Biochemist: This site mixes greasy helical surface with charged side chains and loops, so a binder has to cover hydrophobic groups without stranding the polar ones. The target is a four helix bundle protein from unclassified Gemmatimonadota.

Its sequence is: MVAGSVADFRRFLLQARGSAQETLSQLRRVNVTTNEERAKVSTLQSRTVLVLKMLNRLYDHPPPDK

The starting minibinder, 81 residues long, is: SDEEAKKIIEKFLDVAFPGKPERRKIFEALIKVMPKPIAKAALKALFEQKGIELSDEELEKYVKILQSKDVDVEEFFKEYV

Predicted complex (target, then binder):
């Protein structure tokens, strides 16, 4: 398997994006009972949204092959 | 041991991103900012490109190592926020 191609890099990004979308779905369903848990879930949701934005940007504009 | 695991993952990243230091730095920064489940999926995908399937325990160990690295994620994070 050849590593480092743009296609391989984009394939990795798509896998990470799928996992991030699933994580958001799971976070929406988490039943929280403490303020600490609620804050952690909210932080994870925000981080996951930012990760999705980064992955989409990198997919559209992958770093150049040398 | 932990030192052996660090050597294994560093050597693997050398092979995964041969002559691609920018992509390696981007991958390391992404792993550091990702929630653990997302980081595990990303690392799993990278190993699968080399025909290696890791257990969940192995993924957790390598993610912990990668997330412990001294990577300047705040500068990276600012660029994508």
């Amino acid at each position: 398997m050849v590593a480092g191609s743009v296609a391989d890099f984009r394939r990795f990004l798509l896998q990470a994006r799928g996992s991030a979308q699933e994580t958001l779905s799971q976070l929406r369903r988490v039943n929280v009972t403490t303020n600490e848990e609620r804050a952690k879930v909210s932080t994870l949701q925000s981080r996951t949204v930012l990760v999705l934005k980064m992955l989409n940007r990198l997919y559209d504009h992958p770093p150049p092959d040398k | 041991s932990d030192e052996e695991a660090k050597k294994i993952i560093e050597k693997f990243l050398d092979v995964a991103f041969p002559g691609k230091p920018e992509r390696r730095k981007i991958f390391e920064a992404l792993i550091k900012v990702m929630p653990k489940p997302i980081a595990k999926a990303a690392l799993k995908a990278l190993f699968e490109q080399k025909g290696i399937e890791l257990s969940d325990e192995e993924l957790e160990k390598y993610v912990k190592i990668l997330q412990s690295k001294d990577v300047d994620v705040e500068e990276f994070f600012k660029e994508y926020v």

Structural biologist: All the structures and effects we discuss come from computational prediction, and real binding may differ. Each variant is built on, and compared with, the best design so far, which we call the baseline. Mutations are always in the binder.

Biochemist: Take I38V with L46Y, both in helix 3. I38 rests against target A20, T23 and T48, while L46 has no steady partner. Could these cost the binder some grip?

Structural biologist: No, the predicted grip tightens, and both enter the baseline. V38 keeps target A20 and T23 but lets go of T48. Y46 hydrogen bonds to target D8 and leans on F12. Tyrosine plausibly suits this mixed patch by offering both a ring and a hydroxyl, though the two mutations share the credit.

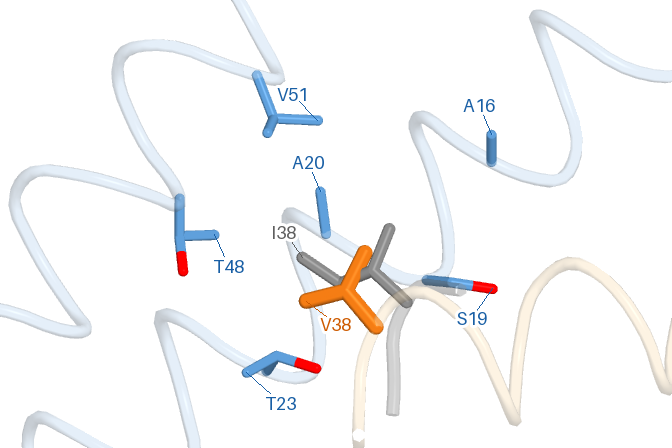
I38V near target A20, T23 and T48, with the old side chain gray, the new one orange and target residues blue. These views use one predicted model apiece and draw its polar contacts as dashes; the text goes by what most predictions agree on, which may be fewer bonds.

Biochemist: K20 forms a salt bridge with target D65, and Q49 hydrogen bonds to target D8 and Q15 while touching R11. Does K20R with Q49M make the binder stick better?

Structural biologist: No, predicted binding gets worse, so the baseline stands. R20 keeps the salt bridge and reaches the backbone of target G4, but M49 retains only R11. Methionine cannot replace the amide's hydrogen bonds, which is the likely cost.

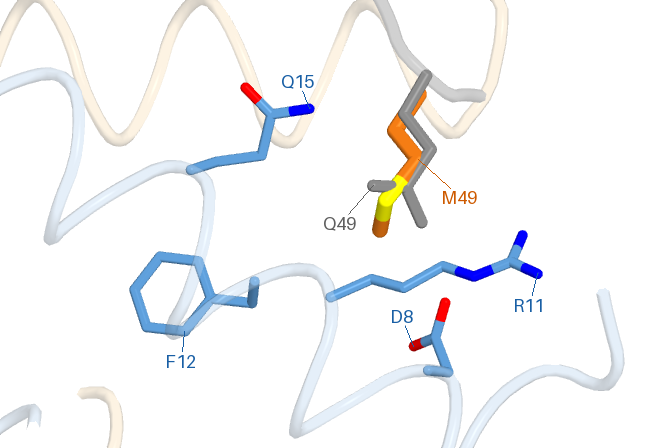
Q49M beside target D8, R11 and Q15.

Biochemist: In helix 2, R23 bonds to the backbone of target G4 and S5, touches V6 and F9, and pairs with D65, as K20 does. If K20R and R23Y were made, would binding suffer?

Structural biologist: No, it is expected to hold steady, and neither is kept. Y23 lies against target V6, F9 and P63, while R20 pairs with D65 and bonds to the backbone of P63 and P64. These gains may offset the lost polar contacts of R23.

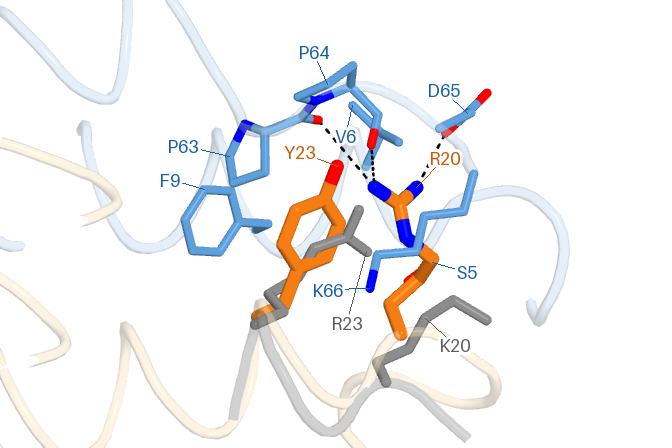
R23Y and K20R among target V6, F9, P63, P64 and D65.

Biochemist: Along helix 3, A41 grazes target S19, A45 touches Q15, and K50 forms a salt bridge with D8. Will the target be bound less tightly after A41L, A45Y and K50Y?

Structural biologist: Yes, less tightly in the model. L41 reaches target S19 and E22, Y45 stays on Q15, and Y50 hydrogen bonds to D8. Giving up the charge pair may outweigh the added packing, and binder F17 also loses target F9.

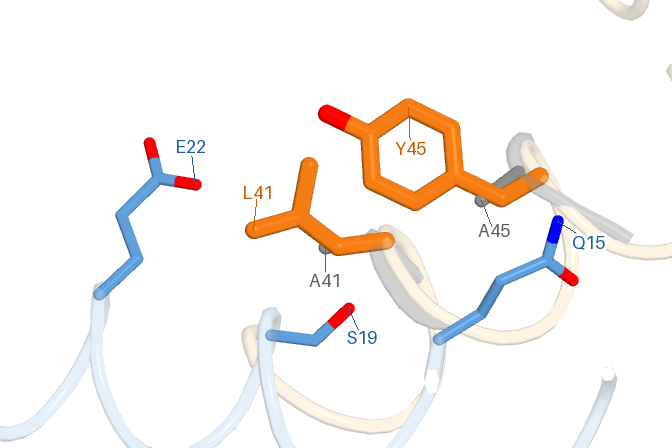
A45Y and A41L facing target Q15, S19 and E22.

Biochemist: Loop residue M34 touches target V51 and bonds through its backbone to R47. Q49 still engages target D8, R11 and Q15. How would you describe the impact of M34I with Q49D?

Structural biologist: Strongly negative, most likely, since the prediction finds no reliable binding arrangement. That leaves no new contacts to read. Aspartate could repel target D8, or branched isoleucine could strain the loop.

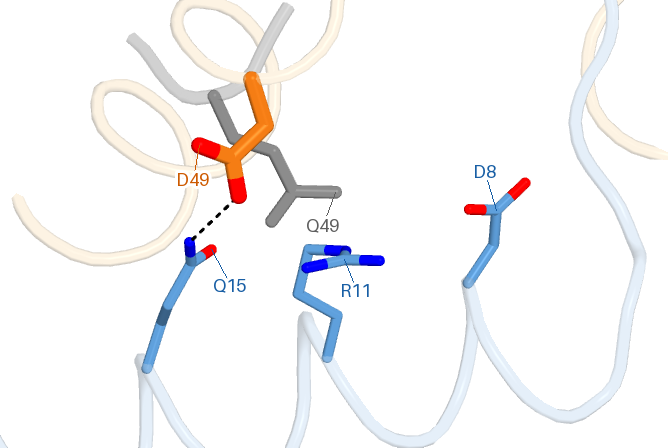
Q49D with target D8, R11 and Q15.

Biochemist: F17 touches target F9, binder E22 lies along target K66, and Y80, in helix 5, rests on target L58. Could F17E, E22N and Y80G weaken the interaction?

Structural biologist: Yes, severe weakening is predicted, and the binder's placement becomes uncertain. Removing two aromatic side chains probably strips away hydrophobic cover, and glycine may also loosen the helix.

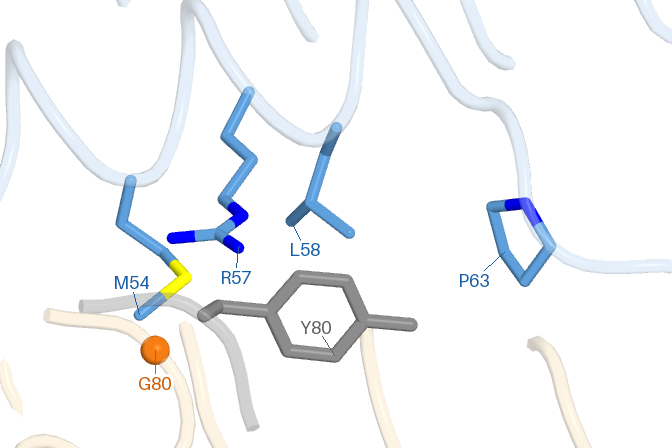
Y80G near target M54, R57 and L58.

Biochemist: Now F17W, E22D and L30M. Binder F17 and E22 meet target F9 and K66, and L30, in helix 2, sits against target L55 and L58. Could this cost some grip?

Structural biologist: Yes, the modelled grip loosens greatly. W17 touches target G4 instead of F9, and D22 loses K66 and only brushes P63. M30 keeps both leucines and adds target M54, so the damage may lie with the other two mutations, although contacts alone cannot clear methionine.

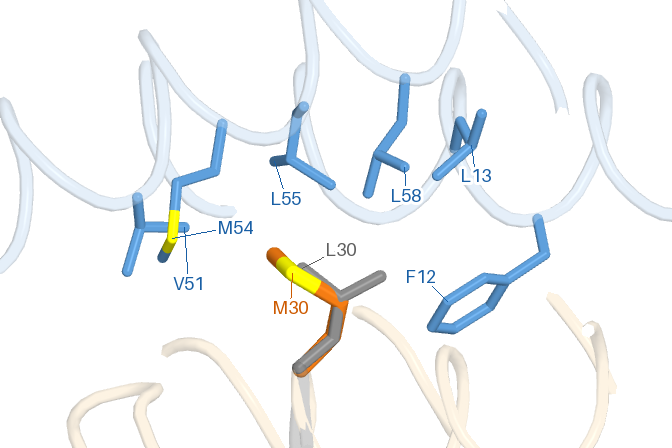
L30M among target M54, L55 and L58.

Biochemist: F27 contacts target F12, V33 contacts M54, and A41 just reaches S19. Do F27Y, V33A and A41R make the binder stick better?

Structural biologist: No, predicted binding stays roughly where it was, and the baseline is unchanged. R41 hydrogen bonds to target S19, T23 and Q26, and Y27 adds F9. However, A33 makes little contact, and binder A16 loses its backbone bond to target G4. Gains and losses may cancel, and surface hydrogen bonds often buy little because water competes for them.

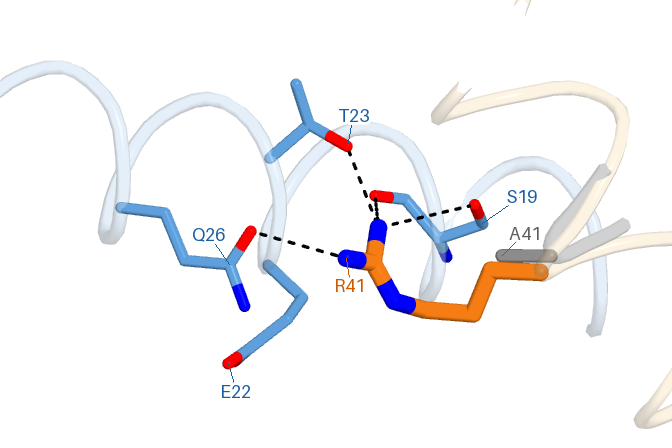
A41R beside target S19, E22, T23 and Q26.

Biochemist: L30 lies on target L55 and L58, and Q49 bonds to target D8 and Q15. If L30W and Q49N were made, would binding suffer?

Structural biologist: Yes, it is expected to suffer badly, with no dependable complex emerging. Tryptophan may be too bulky for the leucine's space, and asparagine may be too short to reach glutamine's partners.

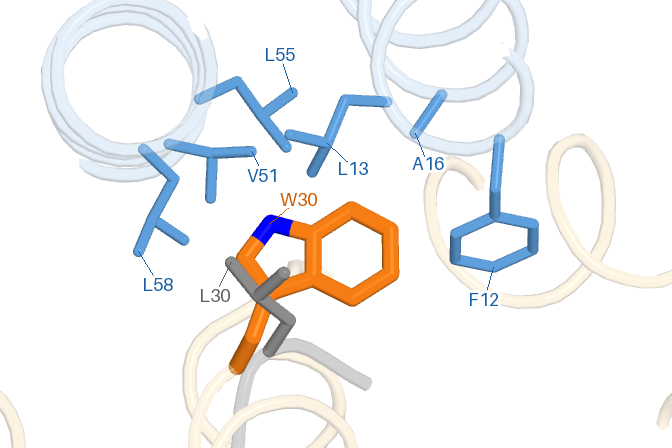
L30W with target F12, L13, L55 and L58.

Biochemist: What about F27W with L30R, replacing the residues that cover target F12, L55 and L58? Will the target be bound less tightly?

Structural biologist: Yes, far less tightly by prediction, and the model cannot place the binder with confidence. Burying a charge among leucines is usually costly, and the larger ring could add crowding.

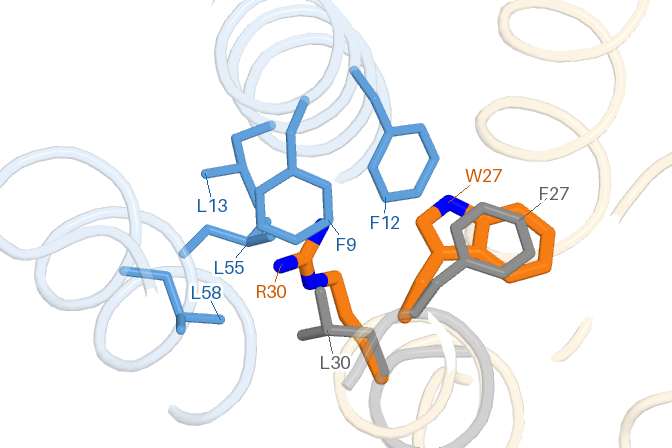
L30R and F27W, laid onto the earlier design's pose, near target F12, L55 and L58.

Biochemist: I26 touches target F9, L58 and P63, while P37 and A41 skim target T23 and S19, respectively. How would you describe the impact of I26A, P37I and A41N?

Structural biologist: Positive, according to the prediction, and all three join the baseline. A26 keeps only target F9, and I37 and N41 make glancing contacts, so these side chains do not explain the gain directly. Elsewhere, R23 gains target P63 and the V38 backbone bonds to target S19. Perhaps the smaller alanine lets the binder settle differently.

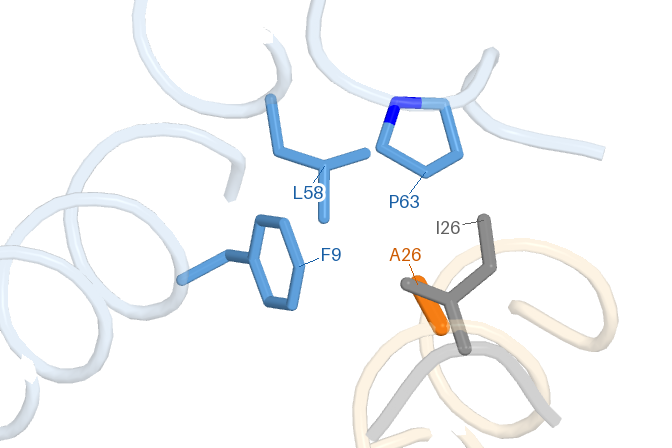
I26A near target F9, L58 and P63.

Biochemist: Loop residue P35 nestles against target L44 and R47, and Y80 now lies on target R57 and L58. Could P35D with Y80F weaken the interaction?

Structural biologist: Yes, the computed interaction is much weaker. D35 hardly reaches target L44, and binder M34 loses its bond to R47. F80 shifts to target L50, K53, M54 and R57, leaving L58. Proline may hold the loop in shape, and the tyrosine hydroxyl may help position its ring.

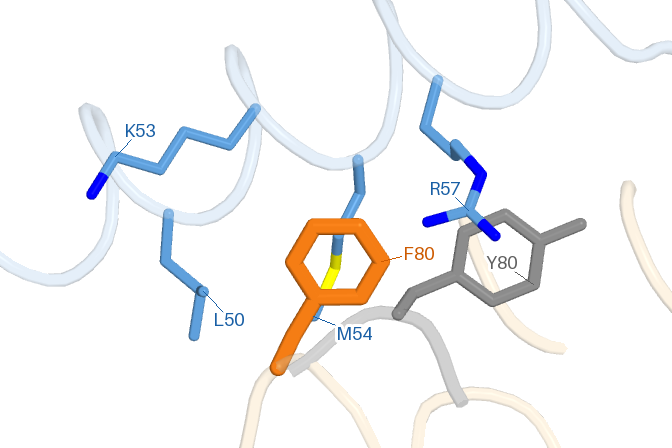
Y80F, with the old binder laid onto the new pose, near target L50, K53, M54 and R57.

Biochemist: Binder E22 only brushes target P63, P64 and K66, and Y80 covers R57 and L58. Could E22G with Y80L cost some grip?

Structural biologist: Yes, the predicted grip loosens. G22 remains marginal, while L80 touches target L58 and bonds through its backbone to R57, but no longer packs against that arginine. The missing ring could matter, as could glycine's flexibility in helix 2.

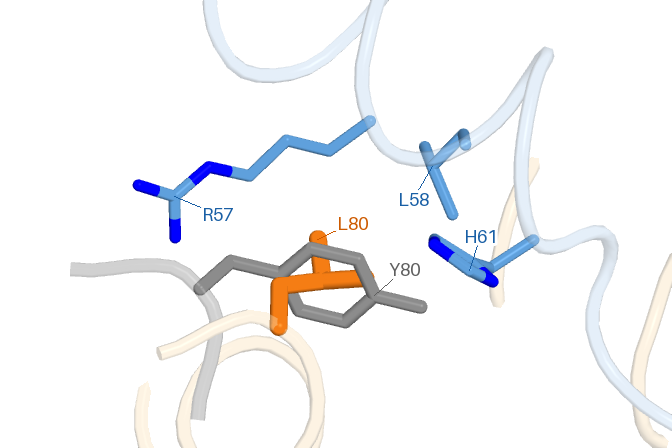
Y80L beside target R57, L58 and H61.

Biochemist: In this baseline, K20 touches target G4 and D65. R23 bonds to target G4, P63 and D65 and covers V6 and F9, while Q49 meets R11 and Q15. Do K20R, R23Y and Q49M make the binder stick better?

Structural biologist: No, modelled binding is worse. Y23 packs broadly and hydrogen bonds to target D65, but R20 scarcely reaches D65 and M49 loses the bond to Q15. Since K20R with R23Y is neutral on the earlier baseline, suspicion falls on Q49M.

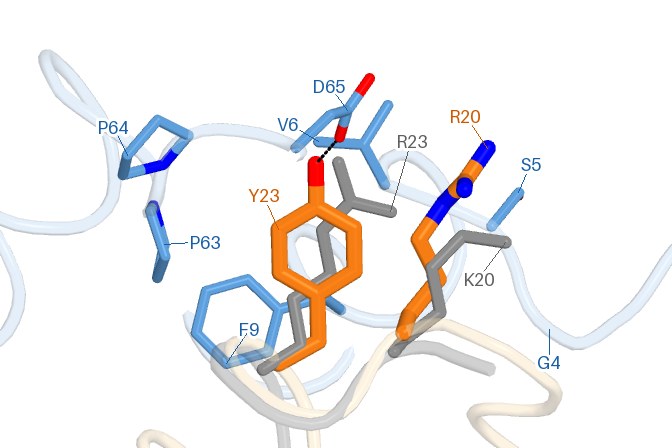
R23Y and K20R near target G4, V6, F9, P63 and D65.

Biochemist: P35 contacts target L44 and R47, A42 faces target A16, and Q49 bonds to target Q15. If P35I, A42L and Q49E were made, would binding suffer?

Structural biologist: Yes, heavily in the prediction, which yields no trustworthy placement. A reshaped loop, crowding where two alanines met, or repulsion between glutamate and target D8 could each contribute.

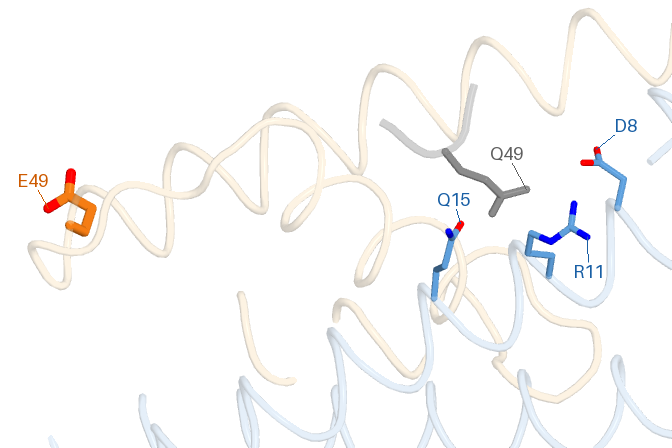
Q49E, laid onto the earlier design's pose, beside target D8, R11 and Q15.

Biochemist: F27 still touches target F12, and L30 target L55 and L58. Will the target be bound less tightly after F27Y with L30K?

Structural biologist: Yes, much less tightly, the model suggests, and it settles on no convincing complex. F27Y also appears in a neutral variant, so lysine's charge in a hydrophobic patch is the likelier cause.

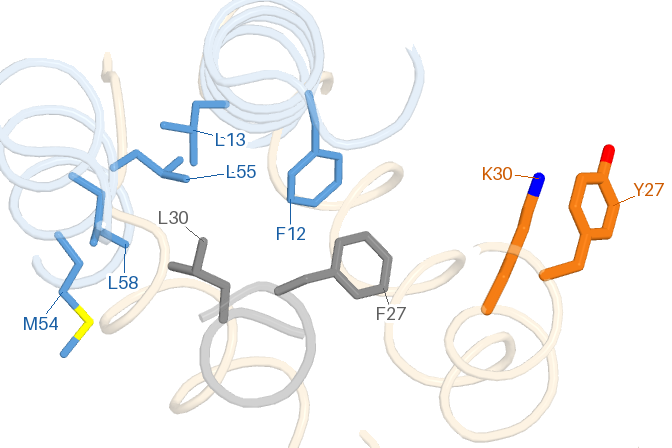
L30K and F27Y, laid onto the earlier design's pose, near target F12, L55 and L58.

Biochemist: R23 bonds to the backbone of target G4 and P63, touches V6 and F9, and pairs with D65. Loop residue V71 has no lasting target contact. Could R23Y with V71L weaken the interaction?

Structural biologist: Unlikely; they are predicted to strengthen it, and both are kept. Y23 lies against target G4, V6, F9 and P63 and hydrogen bonds to D65. Binder K20 gains a salt bridge to D65 and a bond to the G4 backbone, so the ring may supply packing while lysine takes over the charge pairing. L71 still has no steady partner, but an indirect contribution remains possible.

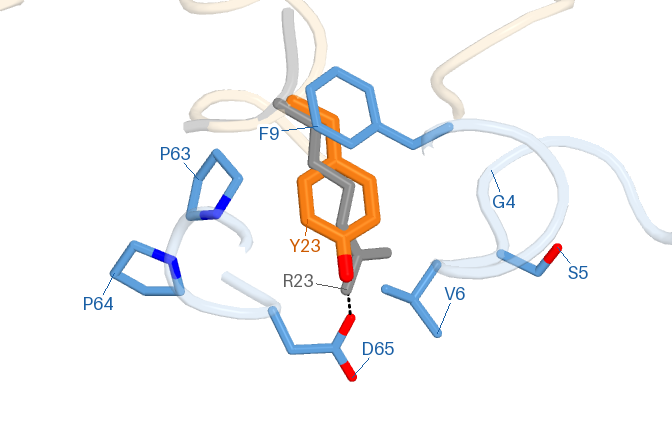
R23Y among target G4, V6, F9, P63 and D65.

Biochemist: Which design comes out best overall?

Structural biologist: The one carrying R23Y, I26A, P37I, I38V, A41N, L46Y and V71L. It is predicted to bind far better than the start, with a confidently modelled interface.

Its sequence is: SDEEAKKIIEKFLDVAFPGKPEYRKAFEALIKVMPKIVAKNALKAYFEQKGIELSDEELEKYVKILQSKDLDVEEFFKEYV

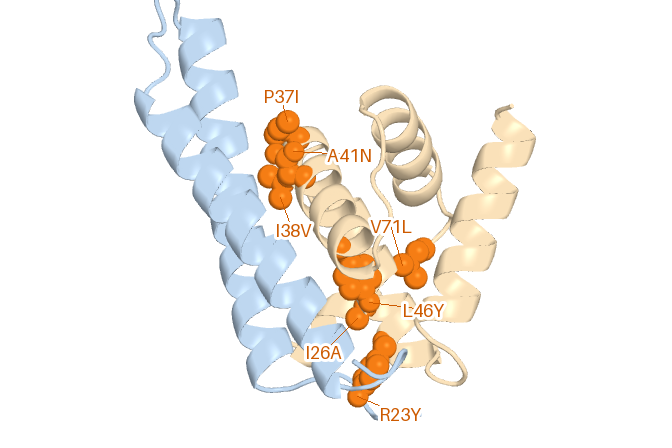
The whole final complex, with the target pale blue, the binder pale orange and side chains that differ from the start as orange spheres.

Biochemist: So what does this target want from a binder?

Structural biologist: The predictions favor a hydrophobic center, with binder F27 on target F12 and L30 on L55 and L58, flanked by compact residues at binder positions 26, 38 and 42. Tyrosines suit the mixed edges: Y23 between target F9 and D65, Y46 across F12 and D8, and Y80 over R57 and L58. Binder K20 and K50 supply positive charges for target D65 and D8, Q49 offers a neutral amide to Q15, and the M34 and P35 loop meets target R47.

They disfavor charge or great bulk at binder position 30, and replacing P35, Q49 or Y80. Because the mutations come in groups, each of these preferences is an inference, best supported where several variants agree.